Side-chain swaps in a nanobody against an ArsR family regulator

The target is a DNA-binding transcriptional regulator of the ArsR family, from Actinomycetes.

Target sequence: MDTAPRTTPGDVDLDHAVDVLRLLADRTRLAVLALLDGTEMSVTTLAETLDRPTPAISQHLAKLRAGHLVVTRREGTTVFYTQANEHVAALVTNVLQHTEHTLYPVPPHHR

Starting nanobody, numbered sequentially along the chain: DVQLVESGGGLVQPGGSLRLSCAASGFTSSIRNMGWFRQAPGKEREFIGAITVRYNLAYYAVSEKGRFTISRDNSKNTLYLQMNSLRPEDTAVYYCAASVEKVRDPLSGGYDYWGQGTLVTVSS

Folding the sequences together gives this model.
């Protein structure tokens, strides 16, 4: 007789999933996440790259960090941000590929 | 391993243009980021810009002022640097860099692999 607990496919917390999607529904936060794929960047680098004021970028990063979409690492006096995991990278990829956004050209097909 | 070979450097007059190429070979399917750096004689290596391979998204150091454009041909595993309105101050050895791991601080050059460089001389 099997008494071990089982995890079912329905264990996903939809309320938290919606909160994540709401964090992505911002042009600047989506751009920040795209820049953080495979890189670590400071607030200053992100602000310069996006041509936005540092305080504005800092506020977006705080929201992304609170939503667990980015993680941080300290090196000396500098804090570096990056995507939290490969699930975030995949989510951003799927959104951008689905929309065919002009800021992110679709790679040519290899046929 | 990944190997990077830059080409396209040479002598050019002020105001001219030059296109550098960086051909990647080896285990290229794992490359996540590529970038361009330069080093003038007696100066520290300077970040020019980089591209995220997944999104084909280029970004640049502020000092570029729009004169340089980075692009990538995924089918040829080749990174490009288009340089316009060249000045004598752009004289440097230009390096290509790539990473299969996370780039730790792209401005400081935390890339896994580097080319040997190609010399660009801007002189009248």
């Amino acid at each position: 007789m099997d008494t071990a607990p089982r995890t079912t496919p329905g264990d996903v917390d939809l309320d938290h999933a919606v909160d994540v999607l709401r964090l992505l529904a911002d042009r600047t936060r989506l751009a920040v996440l795209a820049l953080l794929d495979g890189t670590e960047m400071s607030v200053t680098t992100l602000a310069e790259t996006l041509d936005r004021p540092t305080p504005a970028i800092s506020q977006h990063l705080a929201k992304l960090r609170a939503g667990h979409l980015v993680v941080t690492r300290r090196e000396g006096t500098t804090v570096f941000y990056t995507q939290a995991n490969e699930h975030v990278a995949a989510l951003v990829t799927n959104v951008l590929q689905h929309t065919e956004h002009t800021l992110y050209p679709v790679p040519p097909h290899h046929r | 391993d990944v190997q990077l070979v830059e080409s396209g450097g040479g002598l050019v007059q002020p105001g001219g243009s030059l296109r550098l190429s960086c051909a990647a070979s080896g285990f290229t399917s794992s490359i996540r980021n590529m970038g361009w750096f330069r080093q003038a004689p007696g100066k520290e290596r300077e970040f020019i810009g980089a591209i995220t391979v997944r999104y084909n998204l280029a970004y640049y150091a502020v000092s570029e002022k729009g004169r340089f454009t980075i692009s990538r041909d995924n089918s040829k595993n080749t990174l490009y640097l288009q340089m316009n309105s060249l000045r004598p101050e752009d004289t440097a050895v230009y390096y290509c860099a790539a990473s299969v791991e996370k780039v730790r601080d792209p401005l400081s050059g935390g890339y896994d692999y580097w080319g040997q460089g190609t010399l660009v001389t801007v002189s009248s």

Every structure and every effect on binding described here comes from computation, not experiment.

Could Y55R/L107D cost the starting binder some of its grip on the target? Yes, the predicted grip loosens greatly. Binder Y55, in CDR2, lies against target A34, D37, V92, T93 and L96, while L107, in CDR3, only grazes target T45. A charge may suit that largely nonpolar patch poorly, but the mutant cannot be placed reliably, and neither swap can be singled out. The start remains the running best.

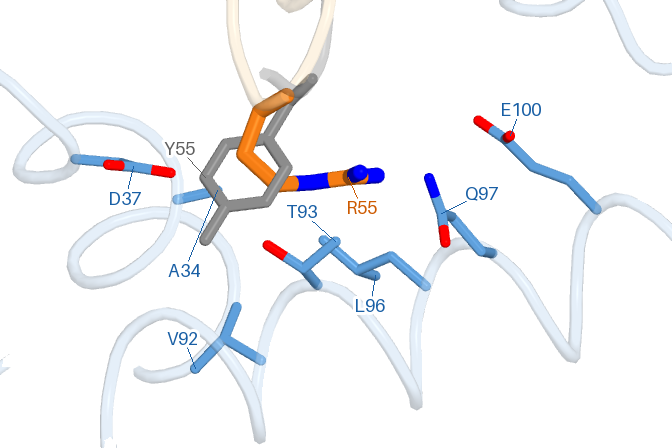
Y55R is shown near target A34, D37, V92, T93 and L96, with the old side chain gray, the new one orange and target residues blue. Only one of the repeated predictions is pictured each time, with dashes for its possible hydrogen bonds; the text follows the consensus of the predictions, so the two can differ.

Which way does binding move with Y59H/V103Y? Sharply downward, in the prediction. Binder Y59 covers target L35, M41 and T49, and binder V103 pairs its backbone with those of target G38 and E40. Histidine offers less nonpolar surface, and tyrosine might crowd the paired backbones, though without a trustworthy model of this complex both ideas are tentative.

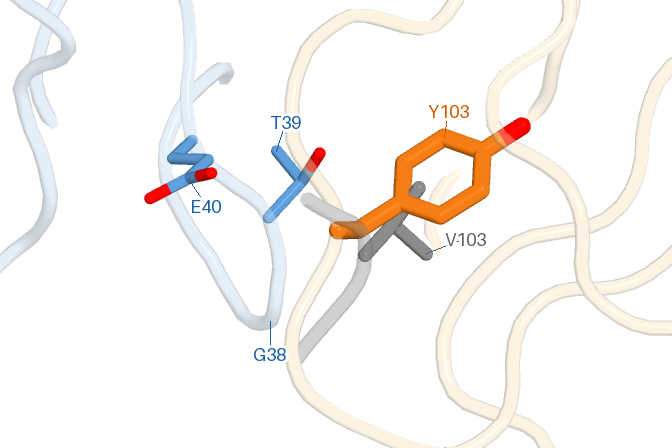
V103Y is shown beside target G38, T39 and E40.

Does R54N/L57F reduce the binder's affinity? Yes, predicted affinity falls. In CDR2, R54 forms salt bridges with target D37 and E86, which asparagine trades for hydrogen bonds to target D37 and Q97. Binder F57 still meets target A34 and L35 but loses leucine's contact with target Y104. The missing charge pairs are a plausible cause, although this mutant does not separate the swaps.

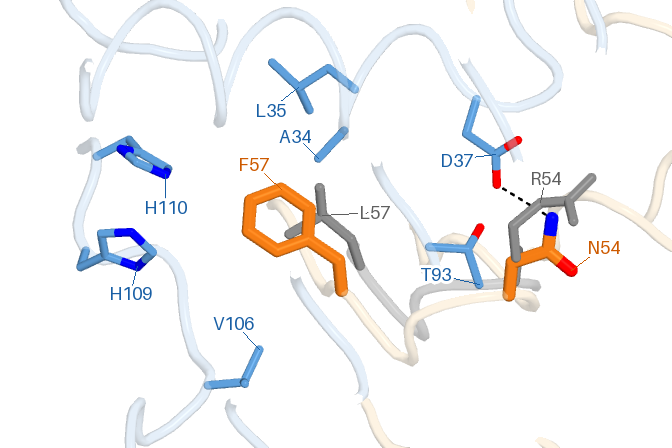
R54N and L57F appear with target A34, L35, D37 and T93.

Could N33D/V103I weaken the binder's hold? Yes, the modelled hold weakens. N33, in CDR1, hydrogen-bonds to the backbone of target D37 and G38, whereas aspartate merely brushes target T39. Binder I103 preserves the backbone pairing but not valine's packing against T39. Aspartate lacks asparagine's hydrogen-bond donor and brings negative charge toward an acidic surface, which may account for the loss.

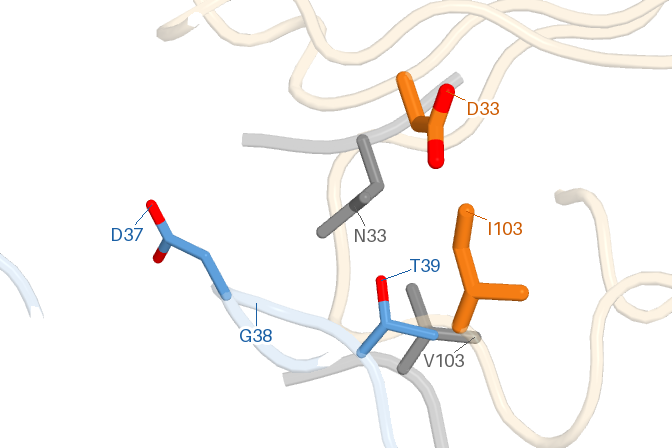
N33D and V103I appear with target D37, G38 and T39.

In which direction, if any, does T52I/R104K shift binding? Upward: predicted binding improves. In CDR2, T52 hardly reaches the target, while isoleucine settles against target L35 and D37. In CDR3, R104 pairs with target E40 but sits close to the positive target R73; lysine pairs with target E75 instead. Fuller packing, less repulsion or both could help. Both swaps are carried forward in the running best.

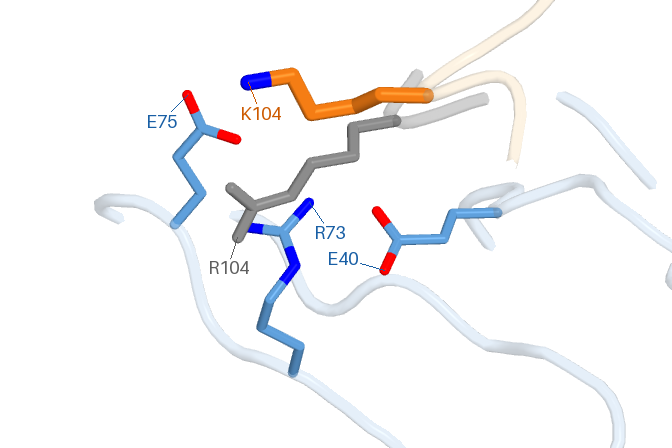
R104K is shown among target E40, R73 and E75.

Does Y55V/K104E lower affinity? No, computed affinity stays about level, and the running best is unchanged. Binder V55 retains target T93 and L96 but gives up tyrosine's other contacts, including hydrogen bonds to target D37 and Q83. Binder E104 exchanges the salt bridge to target E75 for one to R73, while approaching the negative E40. This mixed patch seems to offer either charge a partner, though the swaps could also offset each other.

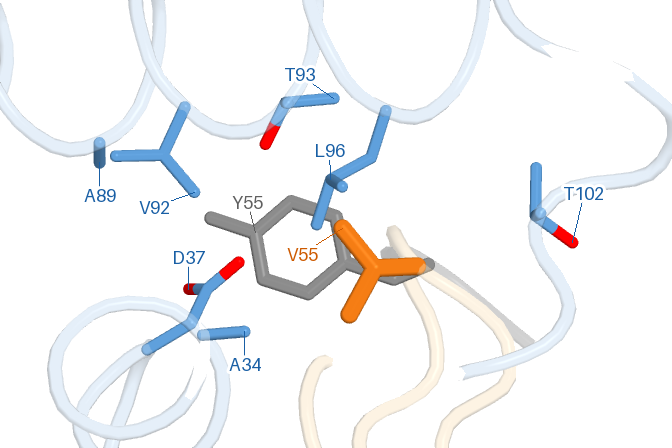
Y55V is shown with target A34, D37, V92, T93 and L96.

Could Y55H/A58L loosen the grip? Yes, it is predicted to loosen. Binder H55 keeps tyrosine's packing partners and the hydrogen bond to target D37, but loses the one to target Q83. Binder A58 only skims target Y104, and leucine finds no lasting contact. Binder I52 and R54 also stop packing against D37, so a less snug CDR2 may be responsible.

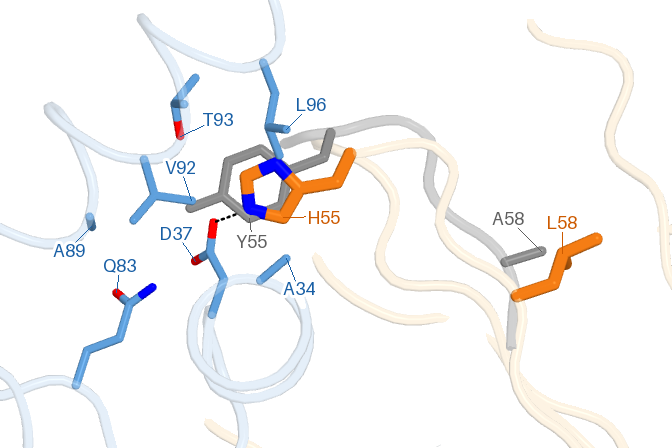
Y55H and A58L appear with target D37, Q83, T93 and L96.

Which way does A58Y/V103Y take binding? Steeply downward, by prediction, with no dependable bound arrangement. Binder A58 makes almost no contact beforehand, whereas V103 bonds to the backbone of target G38 and E40. Both mutants containing V103Y fare badly, suggesting that a bulky ring fits poorly there, although each carries a second swap.

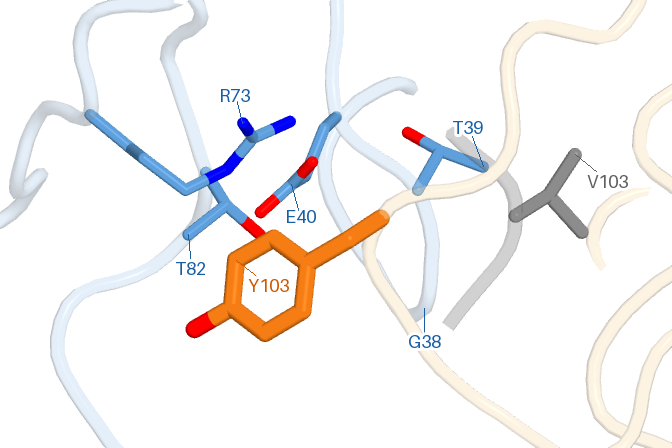
V103Y, laid onto the earlier design's pose, is shown by target G38, T39, E40, R73 and T82.

Does I52K reduce affinity for the target? Yes, expected affinity drops greatly. Binder I52 rests on target L35 and D37. Lysine still touches L35 and adds hydrogen bonds to target T39 and the backbone of L35 and D37, while binder R54 loses its packing against D37. The new bonds probably fail to repay the cost of stripping water from a charged group.

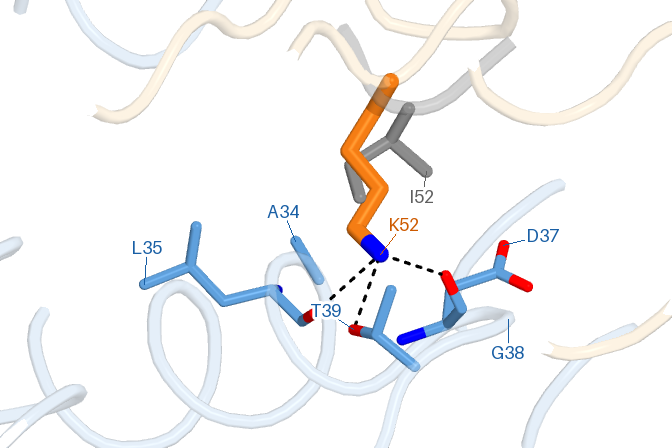
I52K is shown with target L35, D37, G38 and T39.

Could R54Y/Y55L cost the binder some grip? Yes, the computed grip slackens. Binder Y54 loses arginine's salt bridges to target D37 and E86, making only a backbone hydrogen bond to target Q97. Binder L55 touches target A34, T93 and L96 but cannot supply tyrosine's hydrogen bonds. As with R54N/L57F, the decline is consistent with a need for positive charge at binder position 54.

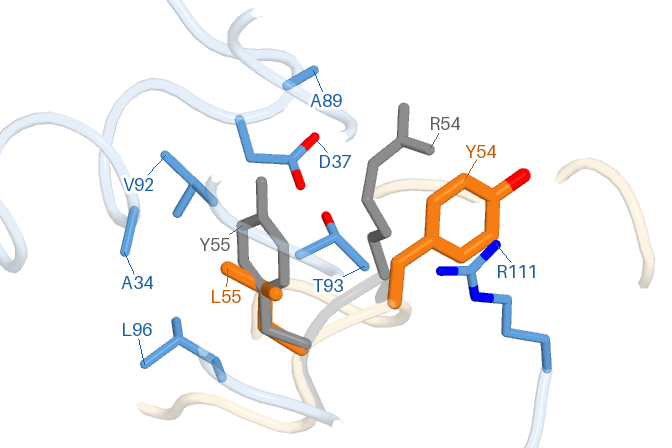
R54Y and Y55L appear with target A34, D37, T93 and L96.

How does binding respond to N33E/A58T? It deteriorates markedly in the prediction, and the mutant has no reliable placement. In the running best, N33 bonds to the backbone of target G38, while A58 scarcely meets the target. The result echoes N33D/V103I and suggests that an acid near target D37 is unwelcome, without proving it.

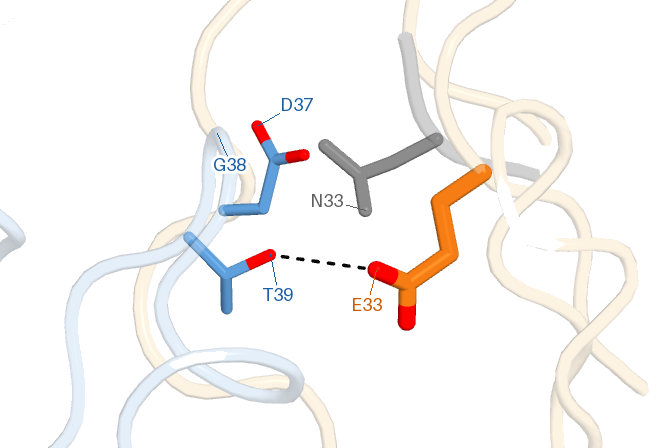
N33E is shown beside target D37, G38 and T39.

Does Y55S/V100R lower the binder's affinity? No, it raises the predicted affinity. Binder S55 gives up tyrosine's broad packing and hydrogen bonds, only brushing target T93 and L96. Position 100, in CDR3, has no steady contact as valine or arginine, and binder R32 loses its salt bridge to target D37. The contacts do not explain the gain, and neither swap can claim it alone. Both join the running best.

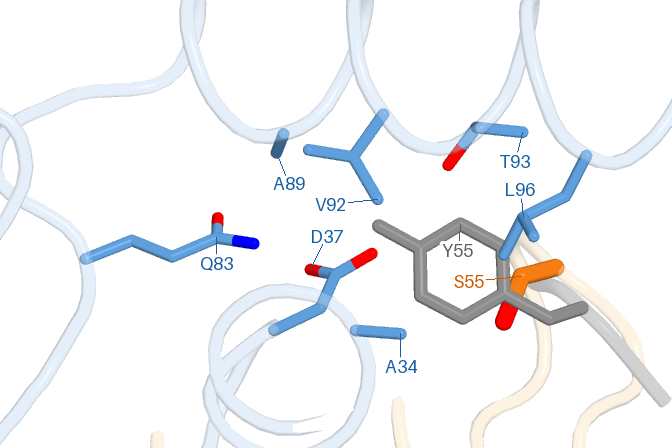
Y55S is shown with target A34, D37, Q83, T93 and L96.

Could I52M/L57F weaken the hold? Yes, the predicted hold is weaker. Binder M52 keeps target L35 but loses isoleucine's contact with target D37, and binder R54 stops packing there too. Binder F57 adds target L96 to leucine's partners, A34 and L35. The longer, more flexible methionine may fit its site less well than the branched isoleucine.

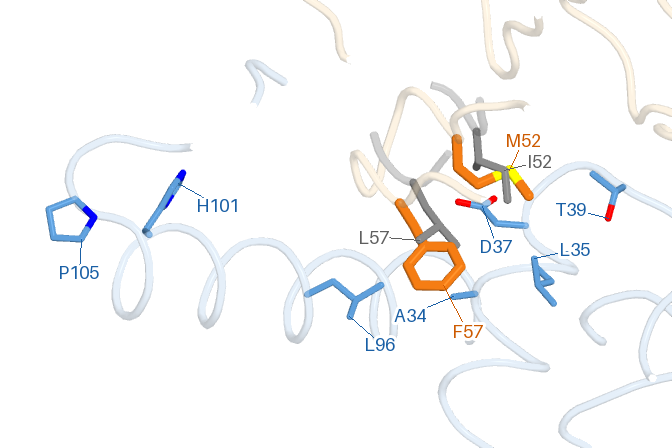
I52M and L57F appear with target A34, L35, D37 and L96.

In which direction, if any, does L57Y/D105S shift binding? Neither: modelled binding is about the same, so the running best stands. Binder Y57 reaches target L96 as well as A34 and L35. In CDR3, S105 retains the backbone bond to target E40 but loses aspartate's contact with target F80. A gain and a loss may cancel, or both swaps may matter little.

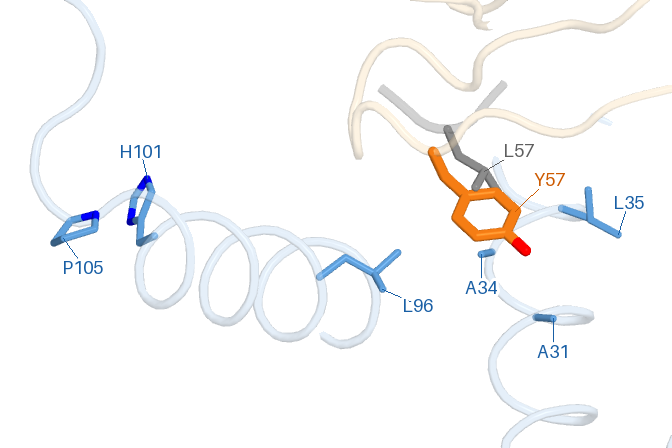
L57Y is shown with target A31, A34, L35 and L96.

Does L57F alone reduce affinity? No, computed affinity rises. The binder's new ring keeps leucine's contacts with target A34 and L35 and extends to A31, plausibly covering this nonpolar helix face more fully. The swap enters the running best. Because I52M/L57F has the same background, its loss can now be traced to the methionine, and R54N becomes the likelier culprit in R54N/L57F.

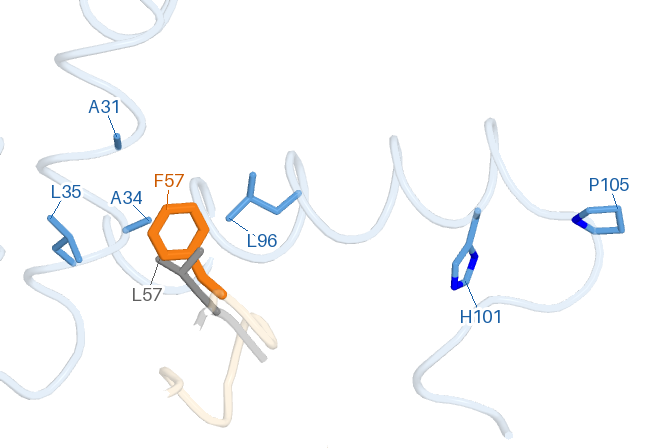
L57F is shown with target A31, A34, L35 and L96.

Could Y59D/V103A loosen the binder's grip? Yes, the predicted grip loosens severely. Binder D59 holds on to target T49 but loses tyrosine's contacts with target L35 and M41. Binder A103 still pairs with the backbone of target G38 and E40. Replacing a ring with a short acid beside nonpolar residues seems the more likely cause, though alanine may contribute.

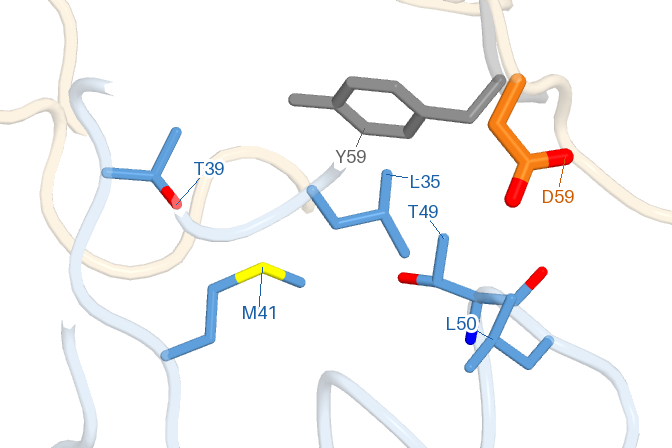
Y59D is shown near target L35, M41 and T49.

Which way does binding move with Y59L/V103L? Far downward, according to the prediction. Binder L59 touches target L35 and T49 but misses M41, while binder L103 maintains the backbone pairing. Nonpolar character alone may be insufficient at position 59 without tyrosine's reach. However, every swap at binder position 59 accompanies one at 103, so their effects remain entangled.

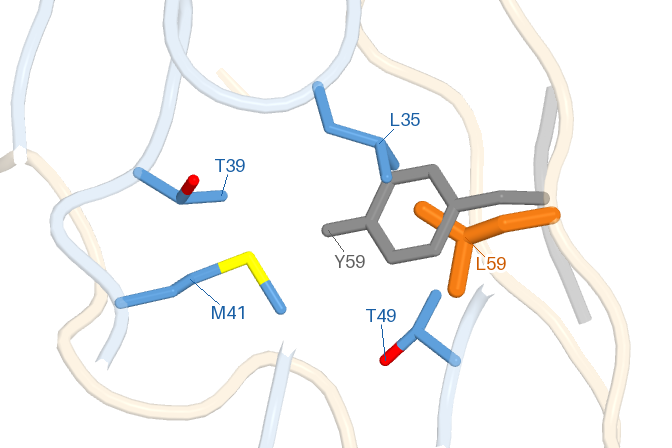
Y59L is shown near target L35, T39, M41 and T49.

The best design overall carries T52I/Y55S/L57F/V100R/R104K. It is predicted to bind far better than the start, with a confidently modelled interface.

Final sequence: DVQLVESGGGLVQPGGSLRLSCAASGFTSSIRNMGWFRQAPGKEREFIGAIIVRSNFAYYAVSEKGRFTISRDNSKNTLYLQMNSLRPEDTAVYYCAASREKVKDPLSGGYDYWGQGTLVTVSS

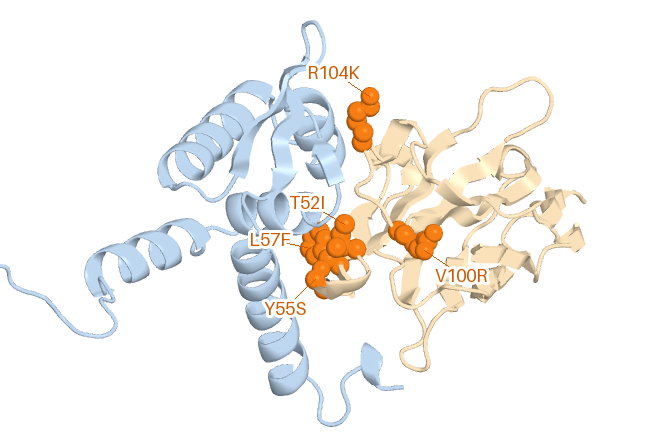
The whole final complex shows the target in pale blue and the binder in pale orange, with side chains that differ from the start as orange spheres.

The predictions favor a binder whose CDR2 covers the target's nonpolar surface and answers the neighboring acids. That means isoleucine at binder position 52, phenylalanine at 57 against target A31, A34 and L35, and probably tyrosine at 59 across target L35, M41 and T49. Paired swaps also support keeping binder R54 for target D37 and E86, and the neutral donor N33 for the backbone of target G38. Binder position 55 needs no large ring, since serine serves well, at least alongside R100.

In CDR3, the favored design pairs the backbones of V103 and D105 with target G38 and E40, flanked by packing from binder K102, P106 and L107. Binder K104 meets target E75, though an acid there is tolerated alongside Y55V. The predictions argue most directly against lysine or methionine at binder position 52. With less certainty about the individual swaps, they also discourage acids at 33, removing the charge at 54, shrinking Y59 and replacing V103, particularly with a bulky ring.